# Designing an antibody Fv against a PEP-utilising enzyme mobile domain

The target is a PEP-utilising enzyme mobile domain-containing protein from the Patescibacteria group.

Target sequence (its residues carry no prefix): MGNKVLLKGTGASPGIVRGIVRLVKFQEEVEMLSQGEILVTSFINPDFVSSIKRNPKISGIITDKGGATCHAAIIAREFKISYIAGAAGATKRLKNNLEVIIDGGKGIIYEAPQ

Starting Fv (heavy chain H: and light chain L:, each numbered sequentially): VH: QVQLQQSGAELVRPGTSVKISCKASGYTSSSPLFGWVKQRPGHGLEWIGDIIFSDGETNYNEKFKGKATLTADTSSSTAYMQLSSLTSEDSAVYFCATLTATGMYWGQGTTLTVSS VL: DIQMTQSSSSFSVSLGDRTTITCKASEDVNMWVAWFQQKPGNAPRLLISGASKLQTGVPSRFSGSGSGKDYTLSITSLQTEDVATYYCQQSASDPLTFGGGTKLEIK

Predicted complex (target, then binder):
Amino acid sequence: MGNKVLLKGTGASPGIVRGIVRLVKFQEEVEMLSQGEILVTSFINPDFVSSIKRNPKISGIITDKGGATCHAAIIAREFKISYIAGAAGATKRLKNNLEVIIDGGKGIIYEAPQ
Amino acid sequence: QVQLQQSGAELVRPGTSVKISCKASGYTSSSPLFGWVKQRPGHGLEWIGDIIFSDGETNYNEKFKGKATLTADTSSSTAYMQLSSLTSEDSAVYFCATLTATGMYWGQGTTLTVSS
Amino acid sequence: DIQMTQSSSSFSVSLGDRTTITCKASEDVNMWVAWFQQKPGNAPRLLISGASKLQTGVPSRFSGSGSGKDYTLSITSLQTEDVATYYCQQSASDPLTFGGGTKLEIK
């Protein structure tokens, strides 16, 4: 992939997906996301997981914290949602509505080509 | 119902290697995650690492890199952990466990004794 | 690594009493705490996940609570079959780490 690397984290669930960043603070917002959108938040707690299960069509997840063995990663793999965990500063560096390509296997976030 | 059956107890000499198996049945996930845990008396429980069965992707506790090697054979539904360069500090009970969205299931444990 | 500390290594408790086992994380684990019961010669058994979610088949006298860094497992109306060692575990960050265990005994 020749695209500019924006950020790296831990690959938590494989998949190379292109999508629109949606910064989320509250789990209720997860259920409003559409296919092609990438959930970006600081951390996923058990309530967030419930919301993801109810909206499994989201294309990807990026979190500031977490790891490859965490419960959110297990859920993402079972629903085949691309997930990058432990991408420190993602909620501050990735702007809402930014188009990105993420590699959930390698833990790399790329700027999408124009 | 998920069931995990581990290979039997091992008595081995220092400096050798051992390979512990964990055969799974009854799971419904297409890509279950299998983890390995070390338990020594007085040292509690330590997570060694895990492997995703379908693609062989591993995640190791840094403490066990170079000591443990995790592999999987999907045709036999068996996960493996090889421990190398054995010392007395490797003497322990080793558990495999599967982690799924719905729960966690454990093997019966494999006792490893490294004896000089 | 996130350290999980169980301050008591053992308790002696009377039958029928309530007991509480505590676990402190070195960092905020955002309720990603599990509690396990282990009896001698057996594998651990998952009791509680997500800080407070009781697992199927686990008696309702077990409960979990906590947030941030501080978590508890409570057993009301202690029974003889509850004699075991109890471990907390965090799954918020790699590697997964366990507390040192708390052995529960009957007086």

Every structure and effect on binding described here comes from computation rather than experiment.

## The CDR-H2 and CDR-L1 loops

Q: Does H:Glu57Arg impair binding to the target?

A: No, it is predicted to improve binding. This CDR-H2 glutamate has no stable contact, whereas arginine hydrogen-bonds to the backbone of Gly11. Its long side chain probably helps by bringing a donor to a carbonyl, something glutamate cannot offer. The variant becomes the parent sequence, the design that the next edits build on.

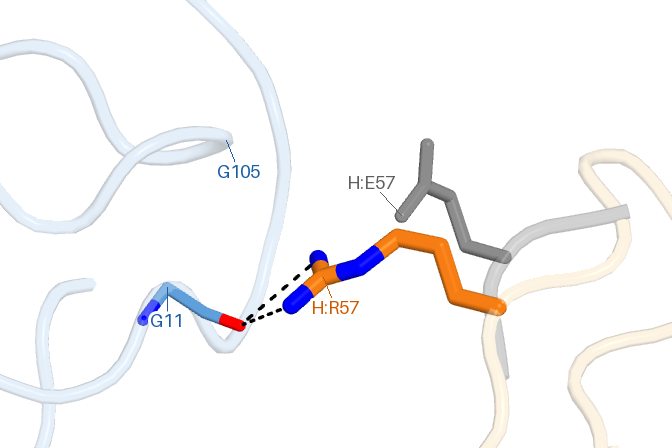
H:Glu57Arg near Gly11 and Gly105, with the old side chain gray, the new one orange and target residues blue. Each close-up shows one of several predicted models, with close polar atoms joined by dashes; the text counts only contacts that most of the models share.

Q: Would ordering L:Met31Leu give me a better binder?

A: No, the prediction is an equivalent binder. Both hydrophobic side chains rest against Pro46 from CDR-L1, so leucine seems to do the same job. Methionine stays.

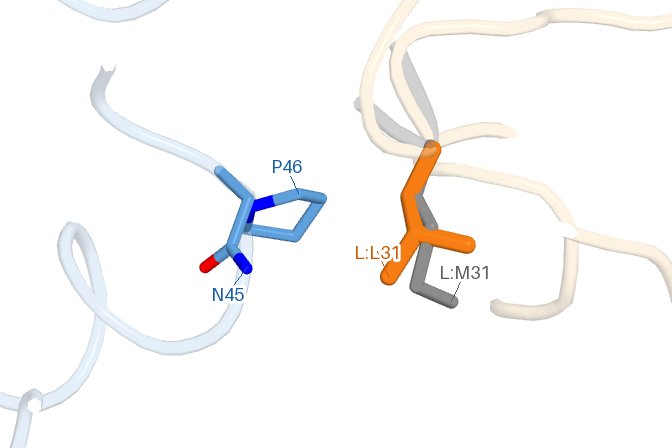
L:Met31Leu beside Asn45 and Pro46.

## Around the target's Thr69 and Ile74

Q: Is H:Leu99Ile with H:Thr100Glu deleterious to binding?

A: Yes, it is computed to be deleterious. In CDR-H3, H:Ile99 keeps the Ile74 contact and adds Thr69, while H:Glu100 only grazes Ile74. L:Ala92 gains a backbone hydrogen bond to Gly66, but H:Asp50 and H:Asn59 lose their bonds to Thr69. Those losses may explain the result, though neither edit can be blamed individually. Both are dropped.

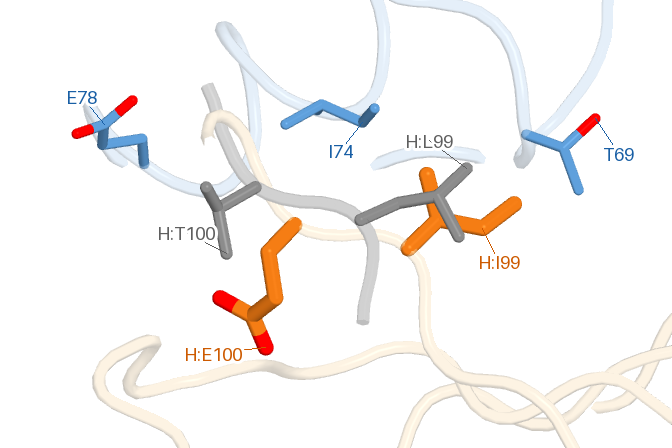
H:Leu99Ile and H:Thr100Glu with Thr69, Ile74 and Glu78.

Q: Claim: H:Leu99Pro with L:Asn30Tyr is a better binder than the parent sequence. Agree or disagree?

A: Agree, it is predicted to bind better. Proline preserves the contact with Ile74. In CDR-L1, tyrosine touches Phe43 as asparagine does, but also lies against Lys65 and hydrogen-bonds to it. Bonds from H:Ser29 to Glu78 and H:Asn59 to Thr69 disappear. A wider aromatic contact or a stiffer CDR-H3 could each contribute, and both edits join the parent sequence.

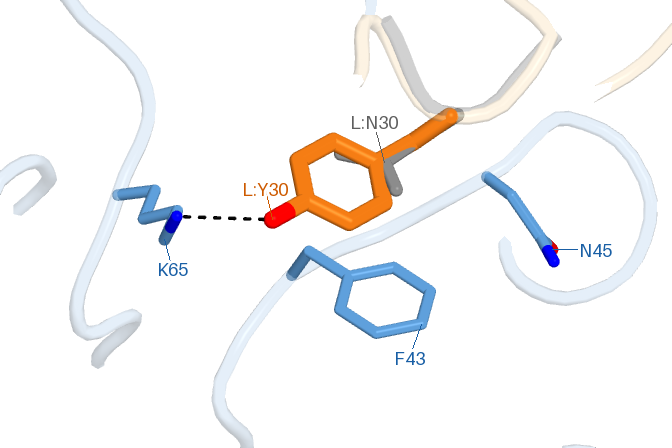
L:Asn30Tyr with Phe43, Asn45 and Lys65.

Q: How does H:Asp50Arg fare against the parent sequence?

A: It fares far worse in the model. This CDR-H2 aspartate both nestles against Thr69 and hydrogen-bonds to it, and arginine keeps only the bond. L:Asp94 gains a bond to Thr69, but H:Trp47 loses touch with that residue, and H:Ile52 with Arg77. The long, positive side chain probably disturbs a close fit, so aspartate stays.

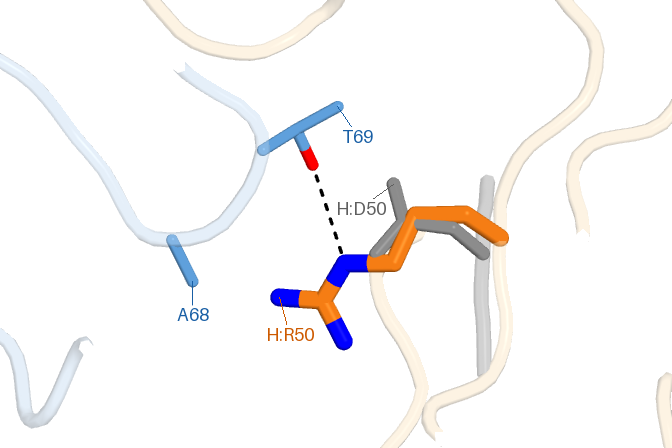
H:Asp50Arg beside Ala68 and Thr69.

Q: Does L:Asp94Ser lose or gain affinity?

A: Neither, by prediction. This CDR-L3 aspartate touches Gly67 and hydrogen-bonds to the backbone of Ala68 and Thr69, while serine bonds to Thr69 alone. H:Trp47 loses its Thr69 contact, but new contacts with His71, Ile74 and Ile75 elsewhere may compensate. The parent sequence is unchanged.

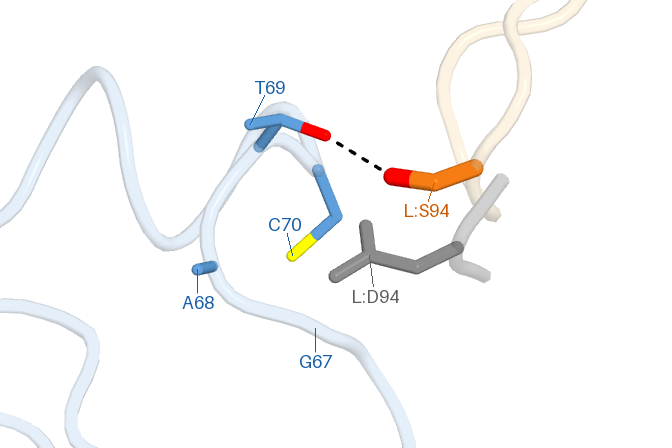
L:Asp94Ser with Gly67, Ala68, Thr69 and Cys70.

## The CDR-H1 rim and the central loops

Q: Does H:Ser30Lys impair binding?

A: No, predicted binding is left intact. Either residue merely brushes Lys80 from CDR-H1, so the position seems too peripheral to matter much. H:Asn59 regains its bond to Thr69 without a clear benefit, and the edit is not kept.

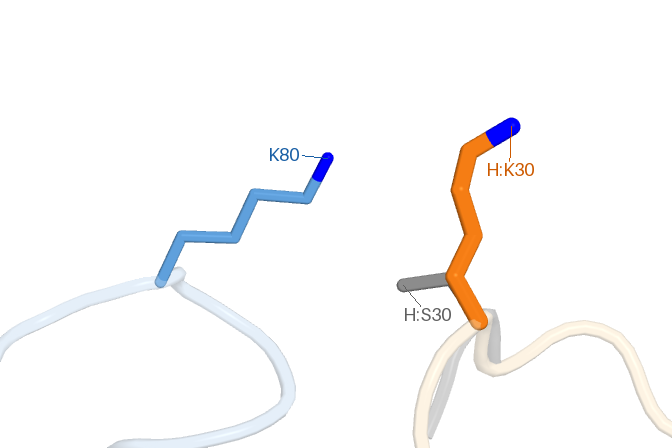
H:Ser30Lys near Lys80.

Q: Would ordering H:Pro99Ser give me a better binder?

A: No, expect a worse one. Proline sits against Ile74, which serine hardly reaches, and a new bond from L:Asp94 to Thr69 does not make up the difference. A small polar residue is probably a poor partner for isoleucine and may also loosen the loop. Proline stays.

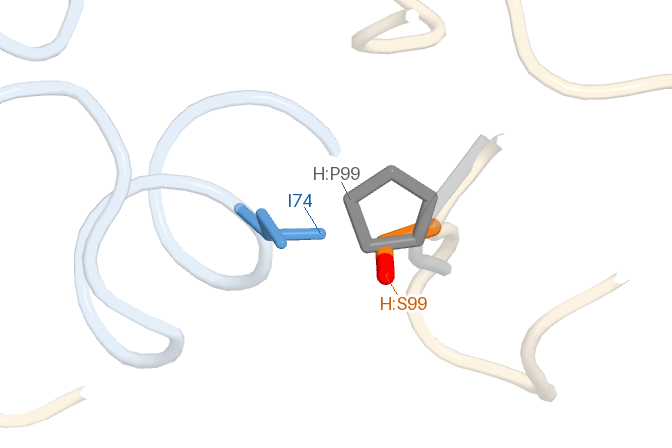
H:Pro99Ser beside Ile74.

Q: Is H:Asn59Ile with L:Asp94Val deleterious?

A: Yes, it is predicted to be severely deleterious. In CDR-H2, isoleucine firms up a faint contact with Ala68. Valine, however, cannot make aspartate's hydrogen bonds to the backbone of Ala68 and Thr69, and both H:Trp47 and L:Leu96 lose contact with Thr69. Leaving that backbone without a polar partner is a plausible cause, but the edits are not tested apart. Neither is kept.

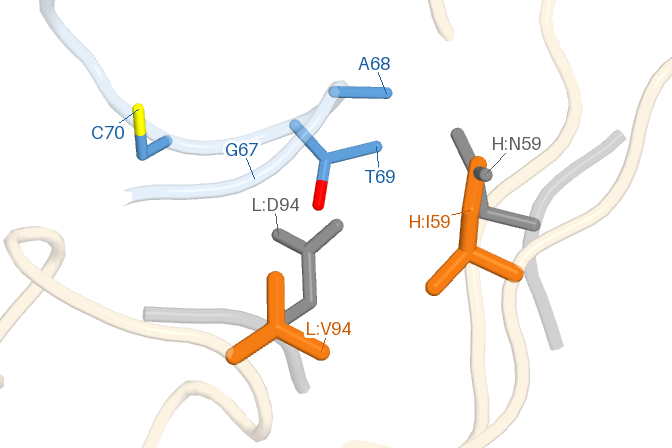
L:Asp94Val and H:Asn59Ile with Gly67, Ala68, Thr69 and Cys70.

Q: Claim: H:Thr100Ser is a better binder than the parent sequence. Agree or disagree?

A: Disagree, its modelled binding is worse. Threonine only skims His71, Ile74 and Glu78, and serine skims the first two. L:Asp94 gains a bond to Thr69 while H:Asp50 loses one. The local contacts explain little, though threonine may help shape CDR-H3, and it stays.

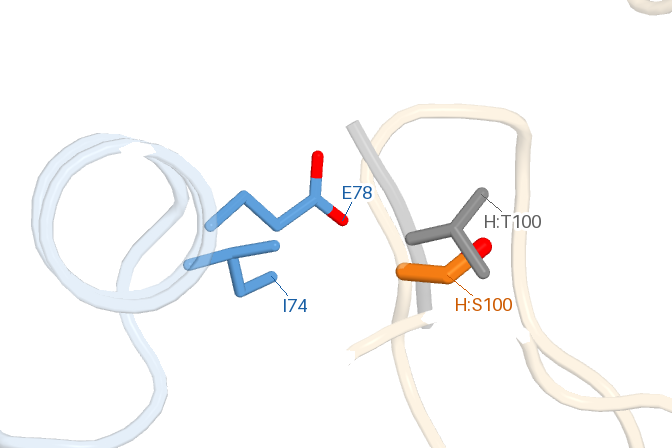
H:Thr100Ser near Ile74 and Glu78.

Q: How does H:Asp50Glu with L:Ala92Pro fare?

A: It fares far worse in the prediction. In the parent sequence, H:Asp50 bonds to Thr69, and L:Ala92 in CDR-L3 lightly touches Gly66, Gly67 and Cys70. The variant cannot be placed reliably on the target, so there are no new contacts to explain the result or single out an edit. Both are dropped.

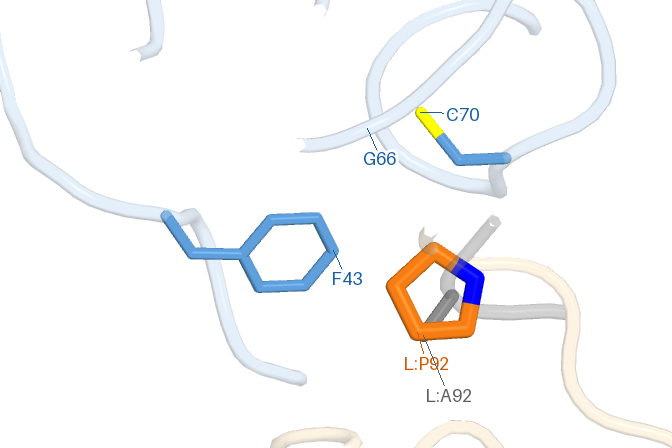
L:Ala92Pro with Phe43, Gly66 and Cys70.

Q: Does L:Ser91Phe lose or gain affinity?

A: It loses a great deal of predicted affinity. This CDR-L3 serine just reaches Cys70 and His71, whereas phenylalanine presses against His71. H:Leu33 gains a contact with Ala68, but H:Asp50 loses its bond to Thr69 and H:Ile52 leaves Arg77. The ring is probably too bulky and shifts the heavy chain's hold on the target. Serine stays.

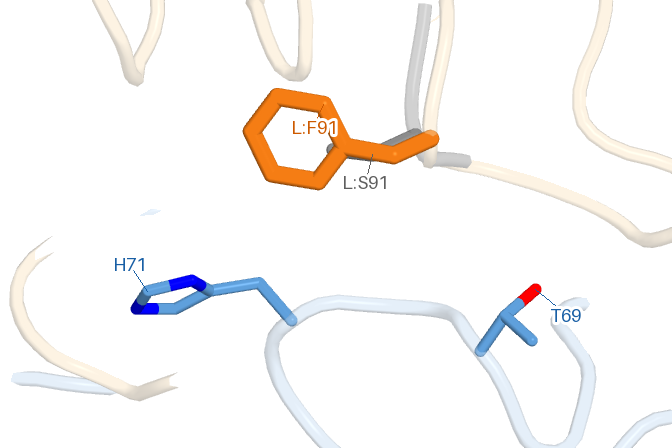
L:Ser91Phe with Thr69 and His71.

## The target's glycines and the surrounding contacts

Q: Does H:Arg57Trp with L:Met31Tyr impair binding?

A: Yes, predicted binding is badly impaired. In the parent sequence, H:Arg57 bonds to the backbone of Gly105 and L:Met31 rests on Pro46. With two rigid aromatics replacing these flexible side chains, the model finds no dependable binding arrangement, so the cause remains unclear. Neither edit is kept.

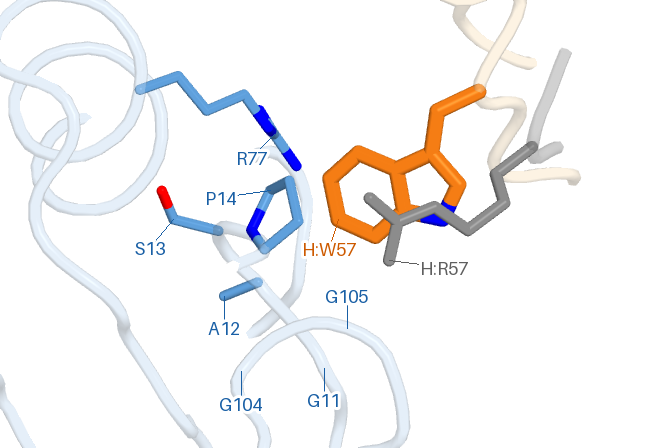
H:Arg57Trp with target residues including Gly11, Pro14, Arg77 and Gly105.

Q: Would ordering L:Ser93Glu give me a better binder?

A: Yes, a better binder is predicted. Serine makes no lasting contact from this CDR-L3 position, while glutamate lies against Gly66 and hydrogen-bonds to its backbone. L:Trp32 also picks up Ile75. Glycine leaves its backbone accessible, and engaging it plausibly helps to seat the loop. The edit enters the parent sequence.

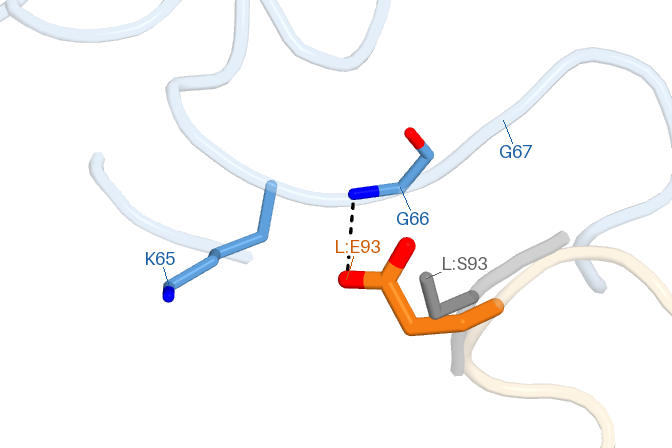
L:Ser93Glu with Lys65, Gly66 and Gly67.

Q: Is H:Ala101Asp with L:Glu93Thr deleterious?

A: Yes, it is deleterious in the model. In CDR-H3, aspartate forms a salt bridge with Lys53 and touches Ile75, but of alanine's backbone bonds to His71 and Glu78 it keeps only the first. Threonine preserves the Gly66 contacts. Elsewhere, L:Trp32 loses Ile75 and L:Asp94 loses a bond to the Cys70 backbone. These losses may outweigh the salt bridge, and either edit could be responsible. Both are dropped.

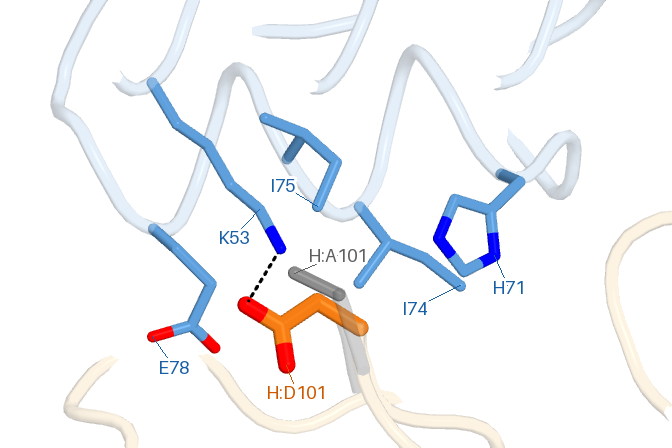
H:Ala101Asp with Lys53, His71, Ile74, Ile75 and Glu78.

Q: Claim: H:Arg57Ser is a better binder than the parent sequence. Agree or disagree?

A: Disagree, it is computed to bind far worse. Arginine bonds to the backbones of both Gly11 and Gly105, while serine only brushes Gly105. H:Leu33 and H:Ile52 find new contacts, but H:Asp50 loses its bond to Thr69, H:Ala101 its bond to His71, and L:Trp32 its contact with Ile75. Arginine appears to anchor the wider interface, and it stays.

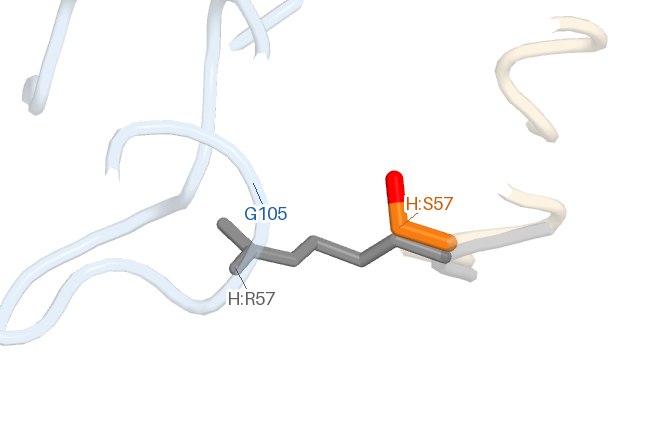
H:Arg57Ser near Gly105, with the old binder laid onto the new pose.

Q: How does H:Asp50Tyr with H:Pro99Thr fare?

A: It is expected to fare far worse. Tyrosine lies against Ala68 and Thr69 without aspartate's hydrogen bond, while threonine still meets Ile74. Contacts with Arg77, His71 and Ile75 are lost elsewhere, despite gains at Ala68 and Thr69. Crowding at H:50 would fit the arginine result, but losing proline may also cost something. Neither edit is kept.

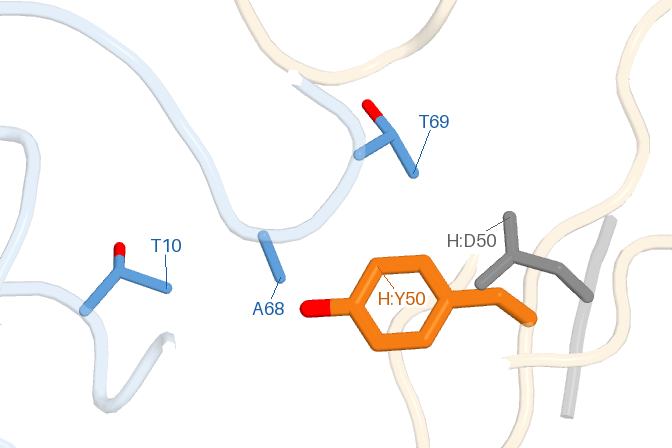
H:Asp50Tyr with Thr10, Ala68 and Thr69.

## What this target wants

The best design carries H:Glu57Arg, H:Leu99Pro, L:Asn30Tyr and L:Ser93Glu. It is predicted to bind far better than the starting Fv, with a confidently modelled interface.

Final sequence: VH: QVQLQQSGAELVRPGTSVKISCKASGYTSSSPLFGWVKQRPGHGLEWIGDIIFSDGRTNYNEKFKGKATLTADTSSSTAYMQLSSLTSEDSAVYFCATPTATGMYWGQGTTLTVSS VL: DIQMTQSSSSFSVSLGDRTTITCKASEDVYMWVAWFQQKPGNAPRLLISGASKLQTGVPSRFSGSGSGKDYTLSITSLQTEDVATYYCQQSAEDPLTFGGGTKLEIK

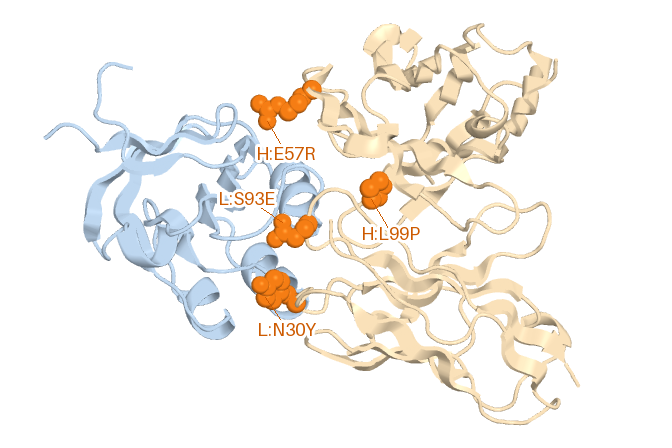
The final complex, with the target pale blue, the binder pale orange and side chains that differ from the start as orange spheres.

The predictions favor a close fit around the target loop from Gly66 to Cys70. H:Leu33, H:Trp47, H:Asp50 and L:Leu96 surround Thr69, and every variant that replaces H:Asp50 does far worse. They also favor polar side chains that reach exposed backbone: H:Arg57 for Gly11 and Gly105, L:Glu93 for Gly66, and L:Asp94 for Ala68 through Cys70, although serine is tolerated at L:94.

On the more hydrophobic surface, the favored design sets H:Pro99 against Ile74, L:Tyr30 against Phe43 and Lys65, and methionine at L:31 against Pro46, where leucine serves equally well. L:Trp32, never edited, spans Ile44 to Pro46, Val49, His71 and Ile75. H:Ala101 bonds to His71 and Glu78 through its backbone.

The predictions argue against bulk at H:50 or L:91, and against serine at H:57, H:99 or H:100. They also caution against judging an edit by one new contact, since an aromatic contact or a salt bridge can arrive together with losses elsewhere in the interface.